What makes a small helical binder suit a DUF982 domain-containing protein

The target is a DUF982 domain-containing protein from Mesorhizobium, possibly one domain of it.

Target sequence: MFGQDSSQILYPEDIDRLCAIFDAVCDRYRILPDSEAALDLAADLVRLFQSGMAGETALRIAAEARLTEPYRLAG

Starting binder, 71 residues: SEEAKEALRERFREILRELSEEAGGEAEEIADIFVETFEEAAKEAESDRNLYYAFVILVAAFREIVERLLQ

Modelled complex:
């Protein structure tokens, strides 16, 4: 039923939420914000959000799961 | 702090310009929106660290958009 994407624009409040999650995860896992791991985290958060995962708790948990498991396709 | 903010603004514009060249004119319109969003974030940022977080998130978001446009 849902529109999935033609209207999934990152509004400022969405960006603020993603930044807060990014900050909390980087702080908790001691990820340097200018590292490749931080870039991967940011990309994961955006991708999950744009795929329809809107809850802050769900996003944080999903992002943390990727950090704690060897999920990387290149690795 | 003022110098750091200006450097991030220039770097942000540069990155978006490079990505827009890959995807064409639709990406340029979206890039303008992202530049405005970053400019507002720079005005409201409580610290240089928070501004850098916005920088990283917005670059990642724009990259995802460009990848979708190129598909």
């Amino acid at each position: 039923m849902f529109g999935q994407d033609s209207s999934q624009i990152l509004y400022p409040e969405d960006i603020d939420r993603l930044c807060a999650i990014f900050d909390a995860v980087c702080d908790r896992y001691r990820i340097l914000p200018d590292s490749e791991a931080a870039l991967d985290l940011a990309a994961d958060l955006v991708r999950l959000f744009q795929s329809g995962m809107a809850g802050e708790t769900a996003l944080r948990i999903a992002a943390e799961a990727r950090l704690t498991e060897p999920y990387r396709l290149a690795g | 702090s003022e110098e750091a903010k200006e450097a991030l603004r220039e770097r942000f514009r540069e990155i978006l310009r490079e990505l827009s060249e890959e995807a064409g004119g639709e990406a340029e319109e979206i890039a303008d929106i992202f530049v405005e969003t970053f400019e507002e974030a720079a005005k409201e940022a409580e610290s240089d660290r928070n501004l850098y977080y916005a920088f990283v998130i917005l670059v990642a978001a724009f990259r995802e958009i460009v990848e979708r446009l190129l598909q």

No laboratory binding data stand behind what follows; the structures and the outcomes alike are computed predictions.

1. Q: F34 sits on the binder's helix 2 and makes no steady contact with the target. What happens with the edit F34Y, which keeps the ring and adds a hydroxyl?
A: The modelled interaction gets stronger, and F34Y is carried forward. The side chain of Y34 now hydrogen-bonds to the backbone of the target's Q8, where F34 had nothing steady. Nearby, A61 picks up L10 and I65 picks up Q8. A likely reason is that the hydroxyl gives an idle ring a polar partner.

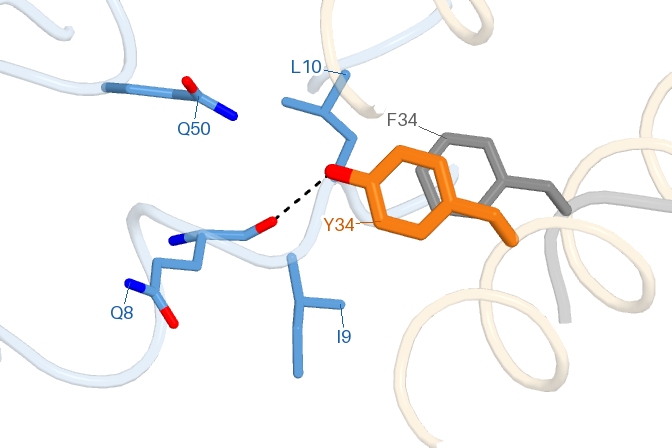
Close-up of F34Y, with the old side chain in gray, the new one in orange and the target's Q8, I9, L10 and Q50 in blue. Here and below, any dashes link polar atoms that lie close in one sampled model; the text counts only contacts that most of the models share.

2. Q: On helix 3, Y53 lies against the target's C19, F22, D23 and P33 and hydrogen-bonds to D23. How does the smaller ring of Y53H compare?
A: This edit is predicted to weaken binding, so Y53 stays. H53 still rests on F22 and D23, but the contacts with C19 and P33 are gone, and so is the hydrogen bond to D23. New contacts from Y34 to I9 and from E64 to R47 do not make up for it in the prediction. The smaller side chain probably covers less of this patch.

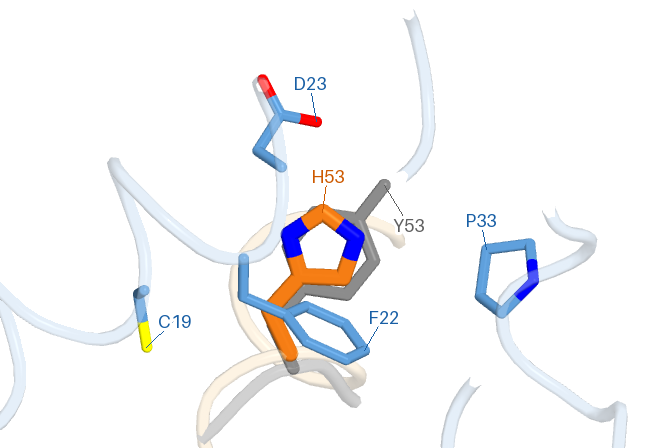
Close-up of Y53H, showing the old and new side chains with the target's C19, F22, D23 and P33.

3. Q: Further along helix 3, I65 rests on the target's Q8. What does I65T do, trading a greasy side chain for a small one with a hydroxyl?
A: It is predicted to strengthen binding, and it joins the running best. T65 itself explains little, since it only grazes S7. The visible gains are at its neighbours: Y34 now touches I9 and moves its hydrogen bond from the backbone of Q8 to that of L10, while E64 reaches R47. Threonine may simply suit these polar surroundings better than isoleucine.

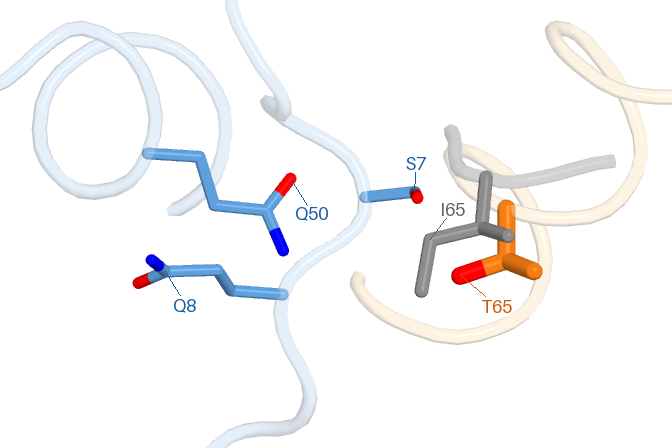
Close-up of I65T, showing the old and new side chains with the target's S7, Q8 and Q50.

4. Q: Two helix 3 edits arrive together, R49K and E64F. R49 comes close to the target's D23, and E64 forms a salt bridge with R47. What does the pair do?
A: The modelled interaction gets weaker, and neither edit is kept. K49 does form a salt bridge with D23, where R49 made only slight contact in this model. F64 still lies against R47 but can no longer pair with its charge. That lost pairing is a plausible cause, though the two edits were not tried apart.

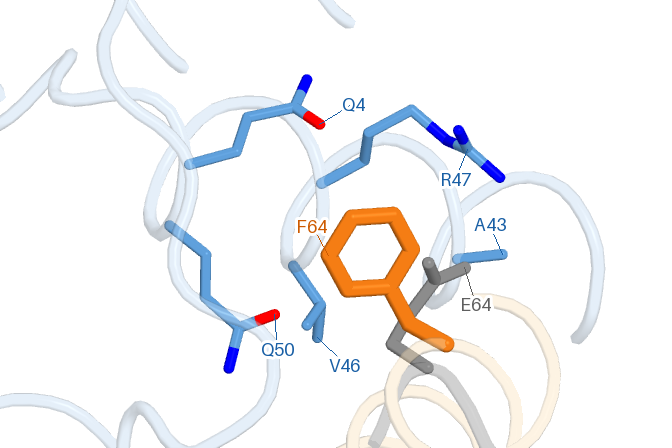
Close-up of E64F, showing the old and new side chains with the target's Q4, A43, V46, R47 and Q50.

5. Q: Near the end of helix 3, R68 lies against the target's S7. Does it matter if R68K swaps one positive side chain for another?
A: Hardly: predicted binding is about the same, and the running best keeps R68. K68 makes only light contact with Q8 and Q50, and elsewhere Y52 loses a hydrogen bond to the backbone of P33. Since the charge is preserved, a small effect is unsurprising.

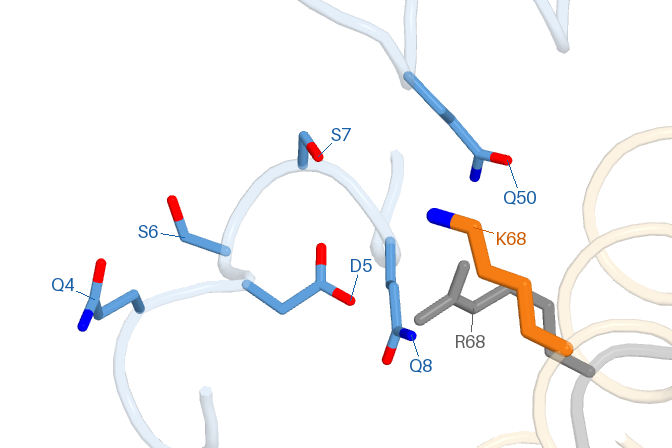
Close-up of R68K, showing the old and new side chains with the target's Q4, D5, S6, S7, Q8 and Q50.

6. Q: Y53H returns, now alongside A54H. A54 is a small residue that only brushes the target's I15 and C19. What does the pair do?
A: Together the edits are predicted to strengthen binding, and both are carried forward. H53 touches F22, D23 and P33, again without the tyrosine's hydrogen bond to D23. H54 hydrogen-bonds to D16 and rests on C19, contacts that alanine is too small to make. Y53H alone did worse earlier, so A54H may supply the gain, but I65T had also entered the design by now and A54H was never tried alone.

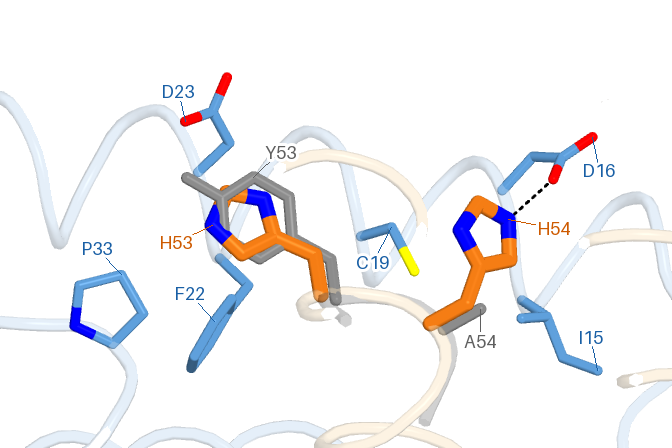
Close-up of Y53H/A54H, showing the old and new side chains with the target's I15, D16, C19, F22, D23 and P33.

7. Q: R68K also comes back, on a changed background where R68 forms a salt bridge with the target's D5. Is the answer different now?
A: No, the modelled interaction is again roughly unchanged, and R68 stays. K68 gives up the salt bridge with D5 and hydrogen-bonds to Q50 instead, while H53 gains contact with C19. One polar contact seems to stand in for another.

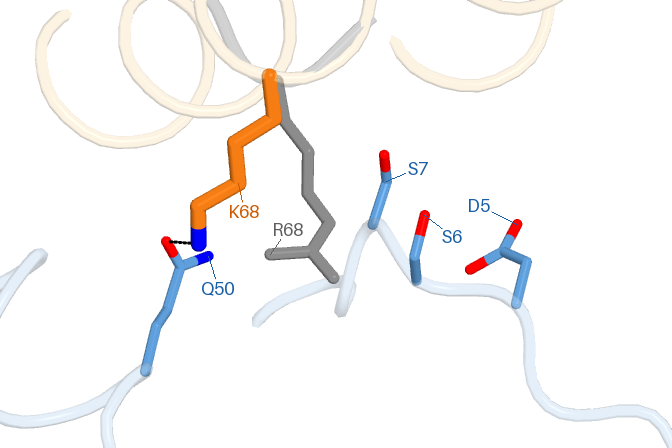
Close-up of R68K on the newer background, showing the old and new side chains with the target's D5, S6, S7 and Q50.

8. Q: In the middle of helix 3, I57 nestles among the target's L18, C19, F22 and A42. What does I57V do by trimming that side chain slightly?
A: Predicted binding barely moves, and I57 remains. V57 keeps L18, C19 and F22 but loses A42, and A61 lets go of L10. Valine is still branched and greasy, which probably explains why so little changes.

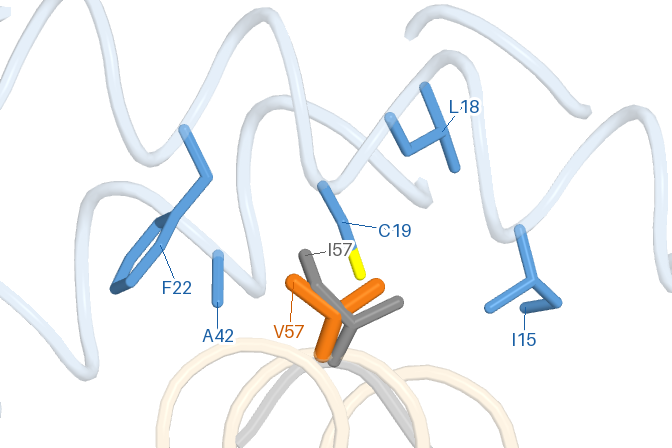
Close-up of I57V, showing the old and new side chains with the target's I15, L18, C19, F22 and A42.

9. Q: E44, on helix 2, has no steady contact with the target. What happens when E44R reverses its charge?
A: The edit is predicted to strengthen binding, and R44 enters the running best. It forms a salt bridge with the target's D16, a negative residue that glutamate could not pair with in this way. Around it, T37 gains P12, I57 gains I15 and T65 gains I9, while I30 loses I9 and A61 loses both L10 and V46. The new pairing of opposite charges is the likeliest reason.

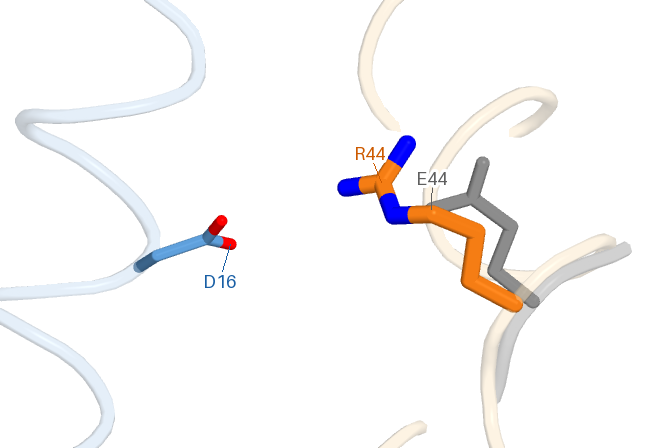
Close-up of E44R, showing the old and new side chains with the target's D16.

10. Q: H53 now covers the target's F22, D23 and P33. Can H53Q, polar but without a ring, do the same job?
A: The modelled interaction gets much weaker, so H53 stays. Q53 does hydrogen-bond to D23 and touches C19, yet it loses F22 and P33. T37, I57 and T65 also lose their contacts with P12, I15 and I9. A hydrogen bond to D23 evidently does not suffice in the model; the missing aromatic ring may be what counts.

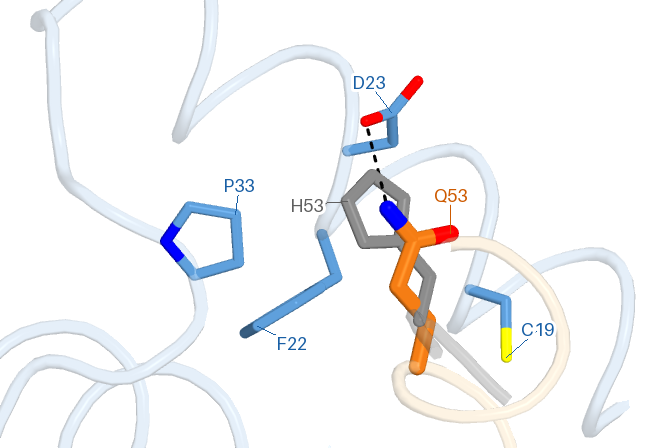
Close-up of H53Q, showing the old and new side chains with the target's C19, F22, D23 and P33.

11. Q: The next design pairs E26Y, in a loop where E26 grazes the target's M1 and F2, with L69F, near the end of helix 3 where L69 rests on Q8. What do two added rings bring?
A: Together they are predicted to weaken binding, and both are dropped. Y26 has no steady contact, and F69 lies on Q8 just as L69 did. These contacts explain little of the result, and the pair does not show which edit is responsible.

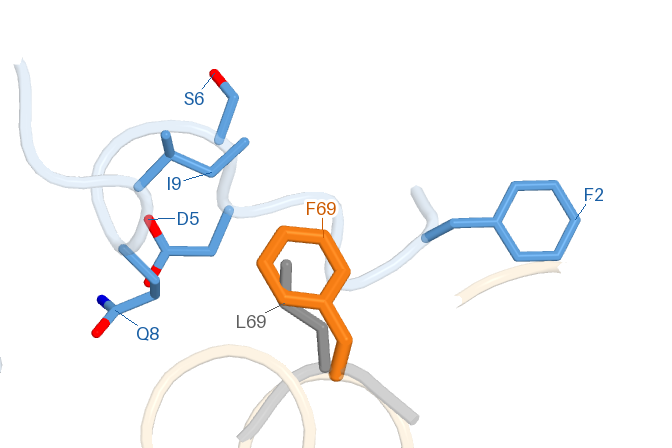
Close-up of L69F, showing the old and new side chains with the target's F2, D5, S6, Q8 and I9.

12. Q: I57 now touches I15 as well as L18, C19, F22 and A42 of the target. What follows from I57E, made together with L69N?
A: Predicted binding becomes far weaker, and the running best stands. The model does not settle on a trustworthy placement for this design, so there are no new contacts to read. A negative charge among greasy neighbours is a reasonable suspect, but L69N changed at the same time and may share the blame.

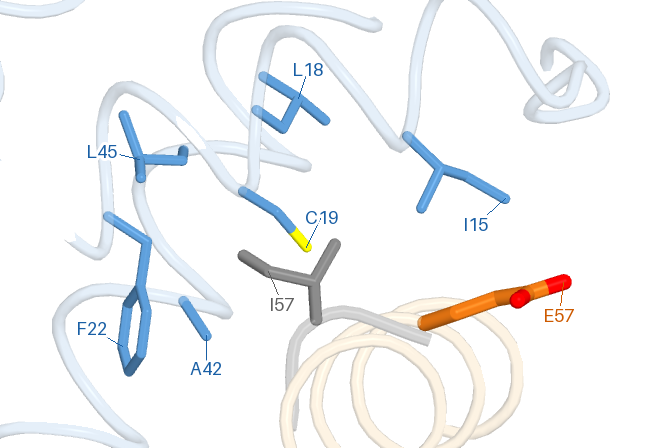
Close-up of I57E, showing the old and new side chains with the target's I15, L18, C19, F22, A42 and L45.

13. Q: What if the same position receives I57P, still nonpolar but a proline within a helix?
A: This edit is predicted to weaken binding greatly, and it is not kept. P57 holds on to C19 and F22 but loses I15, L18 and A42. Farther off, T37 loses P12 and R49 loses its salt bridge with D23. Proline fits poorly in the middle of a helix, which could account for losses beyond its own position.

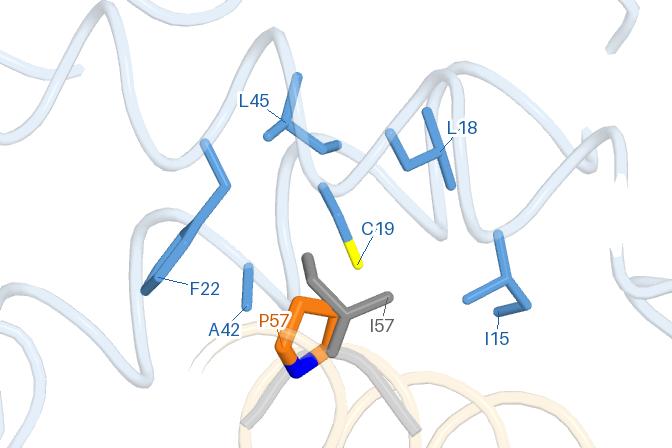
Close-up of I57P, showing the old and new side chains with the target's I15, L18, C19, F22, A42 and L45.

14. Q: R49 on helix 3 holds a salt bridge with the target's D23. Can the shorter side chain of R49H replace it?
A: Not in the model: the interaction gets much weaker, and R49 stays. H49 merely skims D23 and P33, with no salt bridge. T65 loses I9 and its hydrogen bond to Q50, and R68 also loses its hydrogen bond to Q50, while A61 gains V46. Losing a firm positive charge opposite D23 is the probable cause.

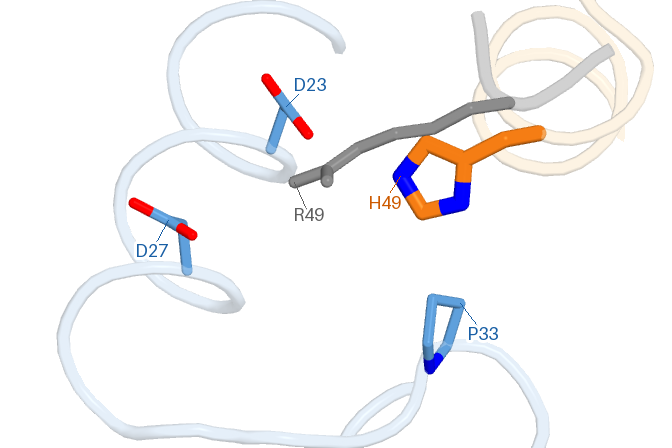
Close-up of R49H, showing the old and new side chains with the target's D23, D27 and P33.

15. Q: Y52 lies against the target's P33 and D34, one helix 3 stretch away from I57. What does the pair Y52E/I57F do?
A: It is predicted to weaken binding by a wide margin, and both edits are set aside. E52 has no steady contact. F57 reaches L45 and V46 in addition to L18, C19, F22 and A42, but loses I15. Y34, T37 and H54 lose their links to L10, P12 and D16. Putting a negative side chain near D34 in place of a ring may hurt, though the pair leaves each edit's share open.

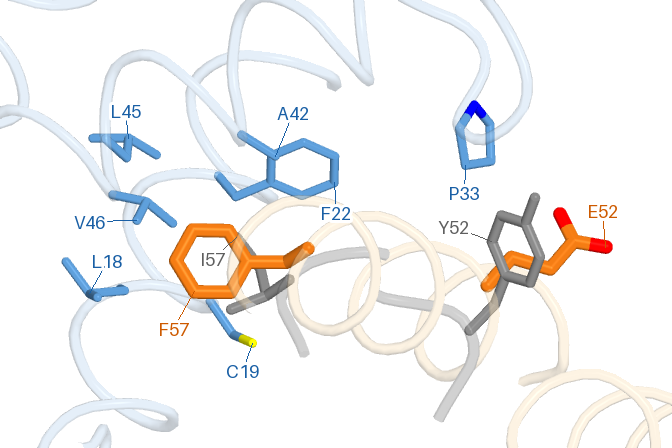
Close-up of Y52E/I57F, showing the old and new side chains with the target's L18, C19, F22, P33, A42, L45 and V46.

16. Q: A60 is a small helix 3 residue resting on the target's A42. Is there room for A60Y?
A: Apparently not, as the modelled interaction gets much weaker and A60 is retained. Y60 touches A43 and V46 instead of A42. Meanwhile H53 loses P33, V56 loses F22 and I57 loses I15, though H54 and A61 gain some contacts. The bulk of tyrosine probably disturbs a closely fitted stretch.

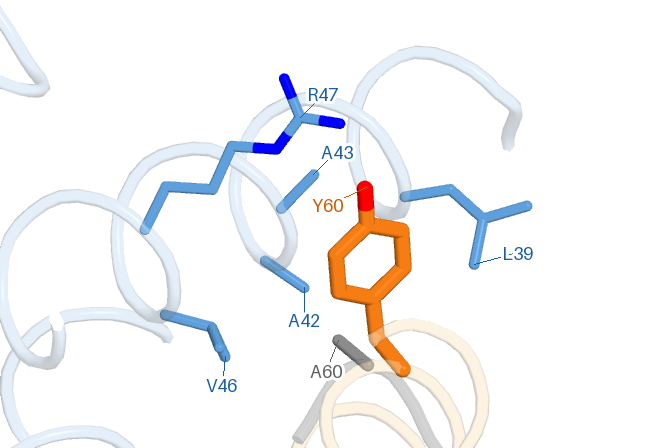
Close-up of A60Y, showing the old and new side chains with the target's L39, A42, A43, V46 and R47.

17. Q: I57 comes up once more, with I57G removing the side chain altogether. How much rests on it?
A: A great deal, by this prediction: binding is expected to be far weaker, and I57 stays. The model offers no reliable placement, so new contacts cannot be described. Glycine has no side chain to fill the space among I15, L18, C19, F22 and A42, and it also tends to loosen helices.

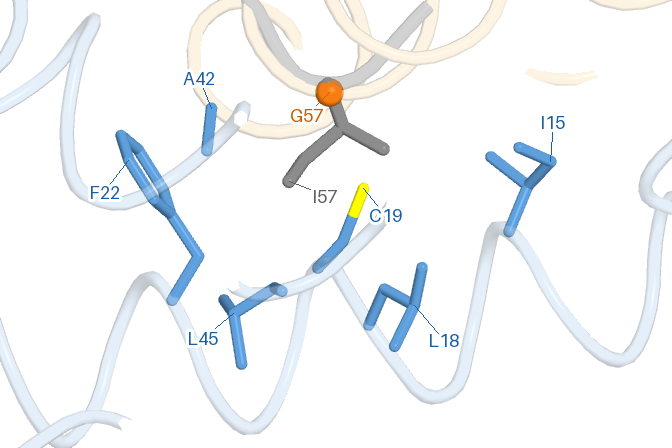
Close-up of I57G, with the variant laid onto the running best's pose and the target's I15, L18, C19, F22, A42 and L45 drawn.

The overall best is therefore the design completed by E44R, which carries F34Y, I65T, Y53H, A54H and E44R. Its predicted binding is far stronger than that of the starting design.

Final binder: SEEAKEALRERFREILRELSEEAGGEAEEIADIYVETFEEAAKRAESDRNLYHHFVILVAAFRETVERLLQ

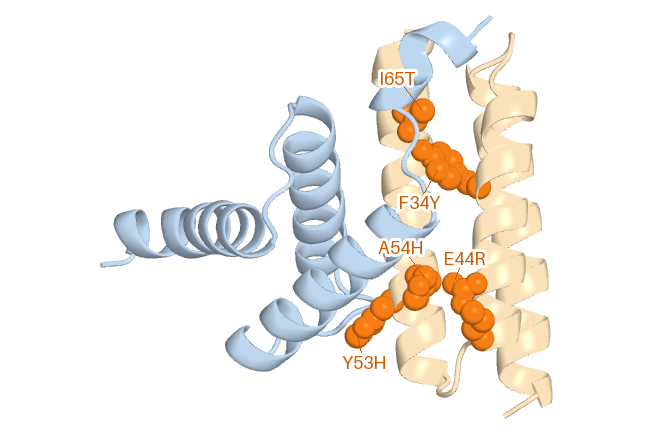
The whole final complex, with the target in pale blue, the binder in pale orange and the side chains that differ from the start as orange spheres.

What, then, does this target want from a binder? The predictions favor a greasy, branched side chain at position 57, set among I15, L18, C19, F22 and A42. Isoleucine and valine score alike there, while proline and glycine do badly; glutamate and phenylalanine also appear in poor designs, but each came with a second edit. Position 60 favors something small.

Around that core, charge matters. Position 49 favors a positive side chain that can pair with D23: histidine fares badly, and lysine keeps the salt bridge but was tried only beside E64F. Arginine at 44 suits D16, and glutamate at 64 suits R47, though the case for 64 rests on a paired trial. At 68, arginine and lysine are interchangeable.

Position 53 favors an aromatic ring over F22 and P33; whether histidine or tyrosine is better seems to depend on the rest of the design, perhaps on H54 and its link to D16. Tyrosine at 34 gains from reaching the target's backbone, and threonine at 65 is favored for reasons the contacts only partly show. Tyrosine at 52 is worth keeping against P33 and D34, with less certainty. What the predictions advise against is breaking helix 3 near position 57, crowding position 60, or giving up the positive charge facing D23.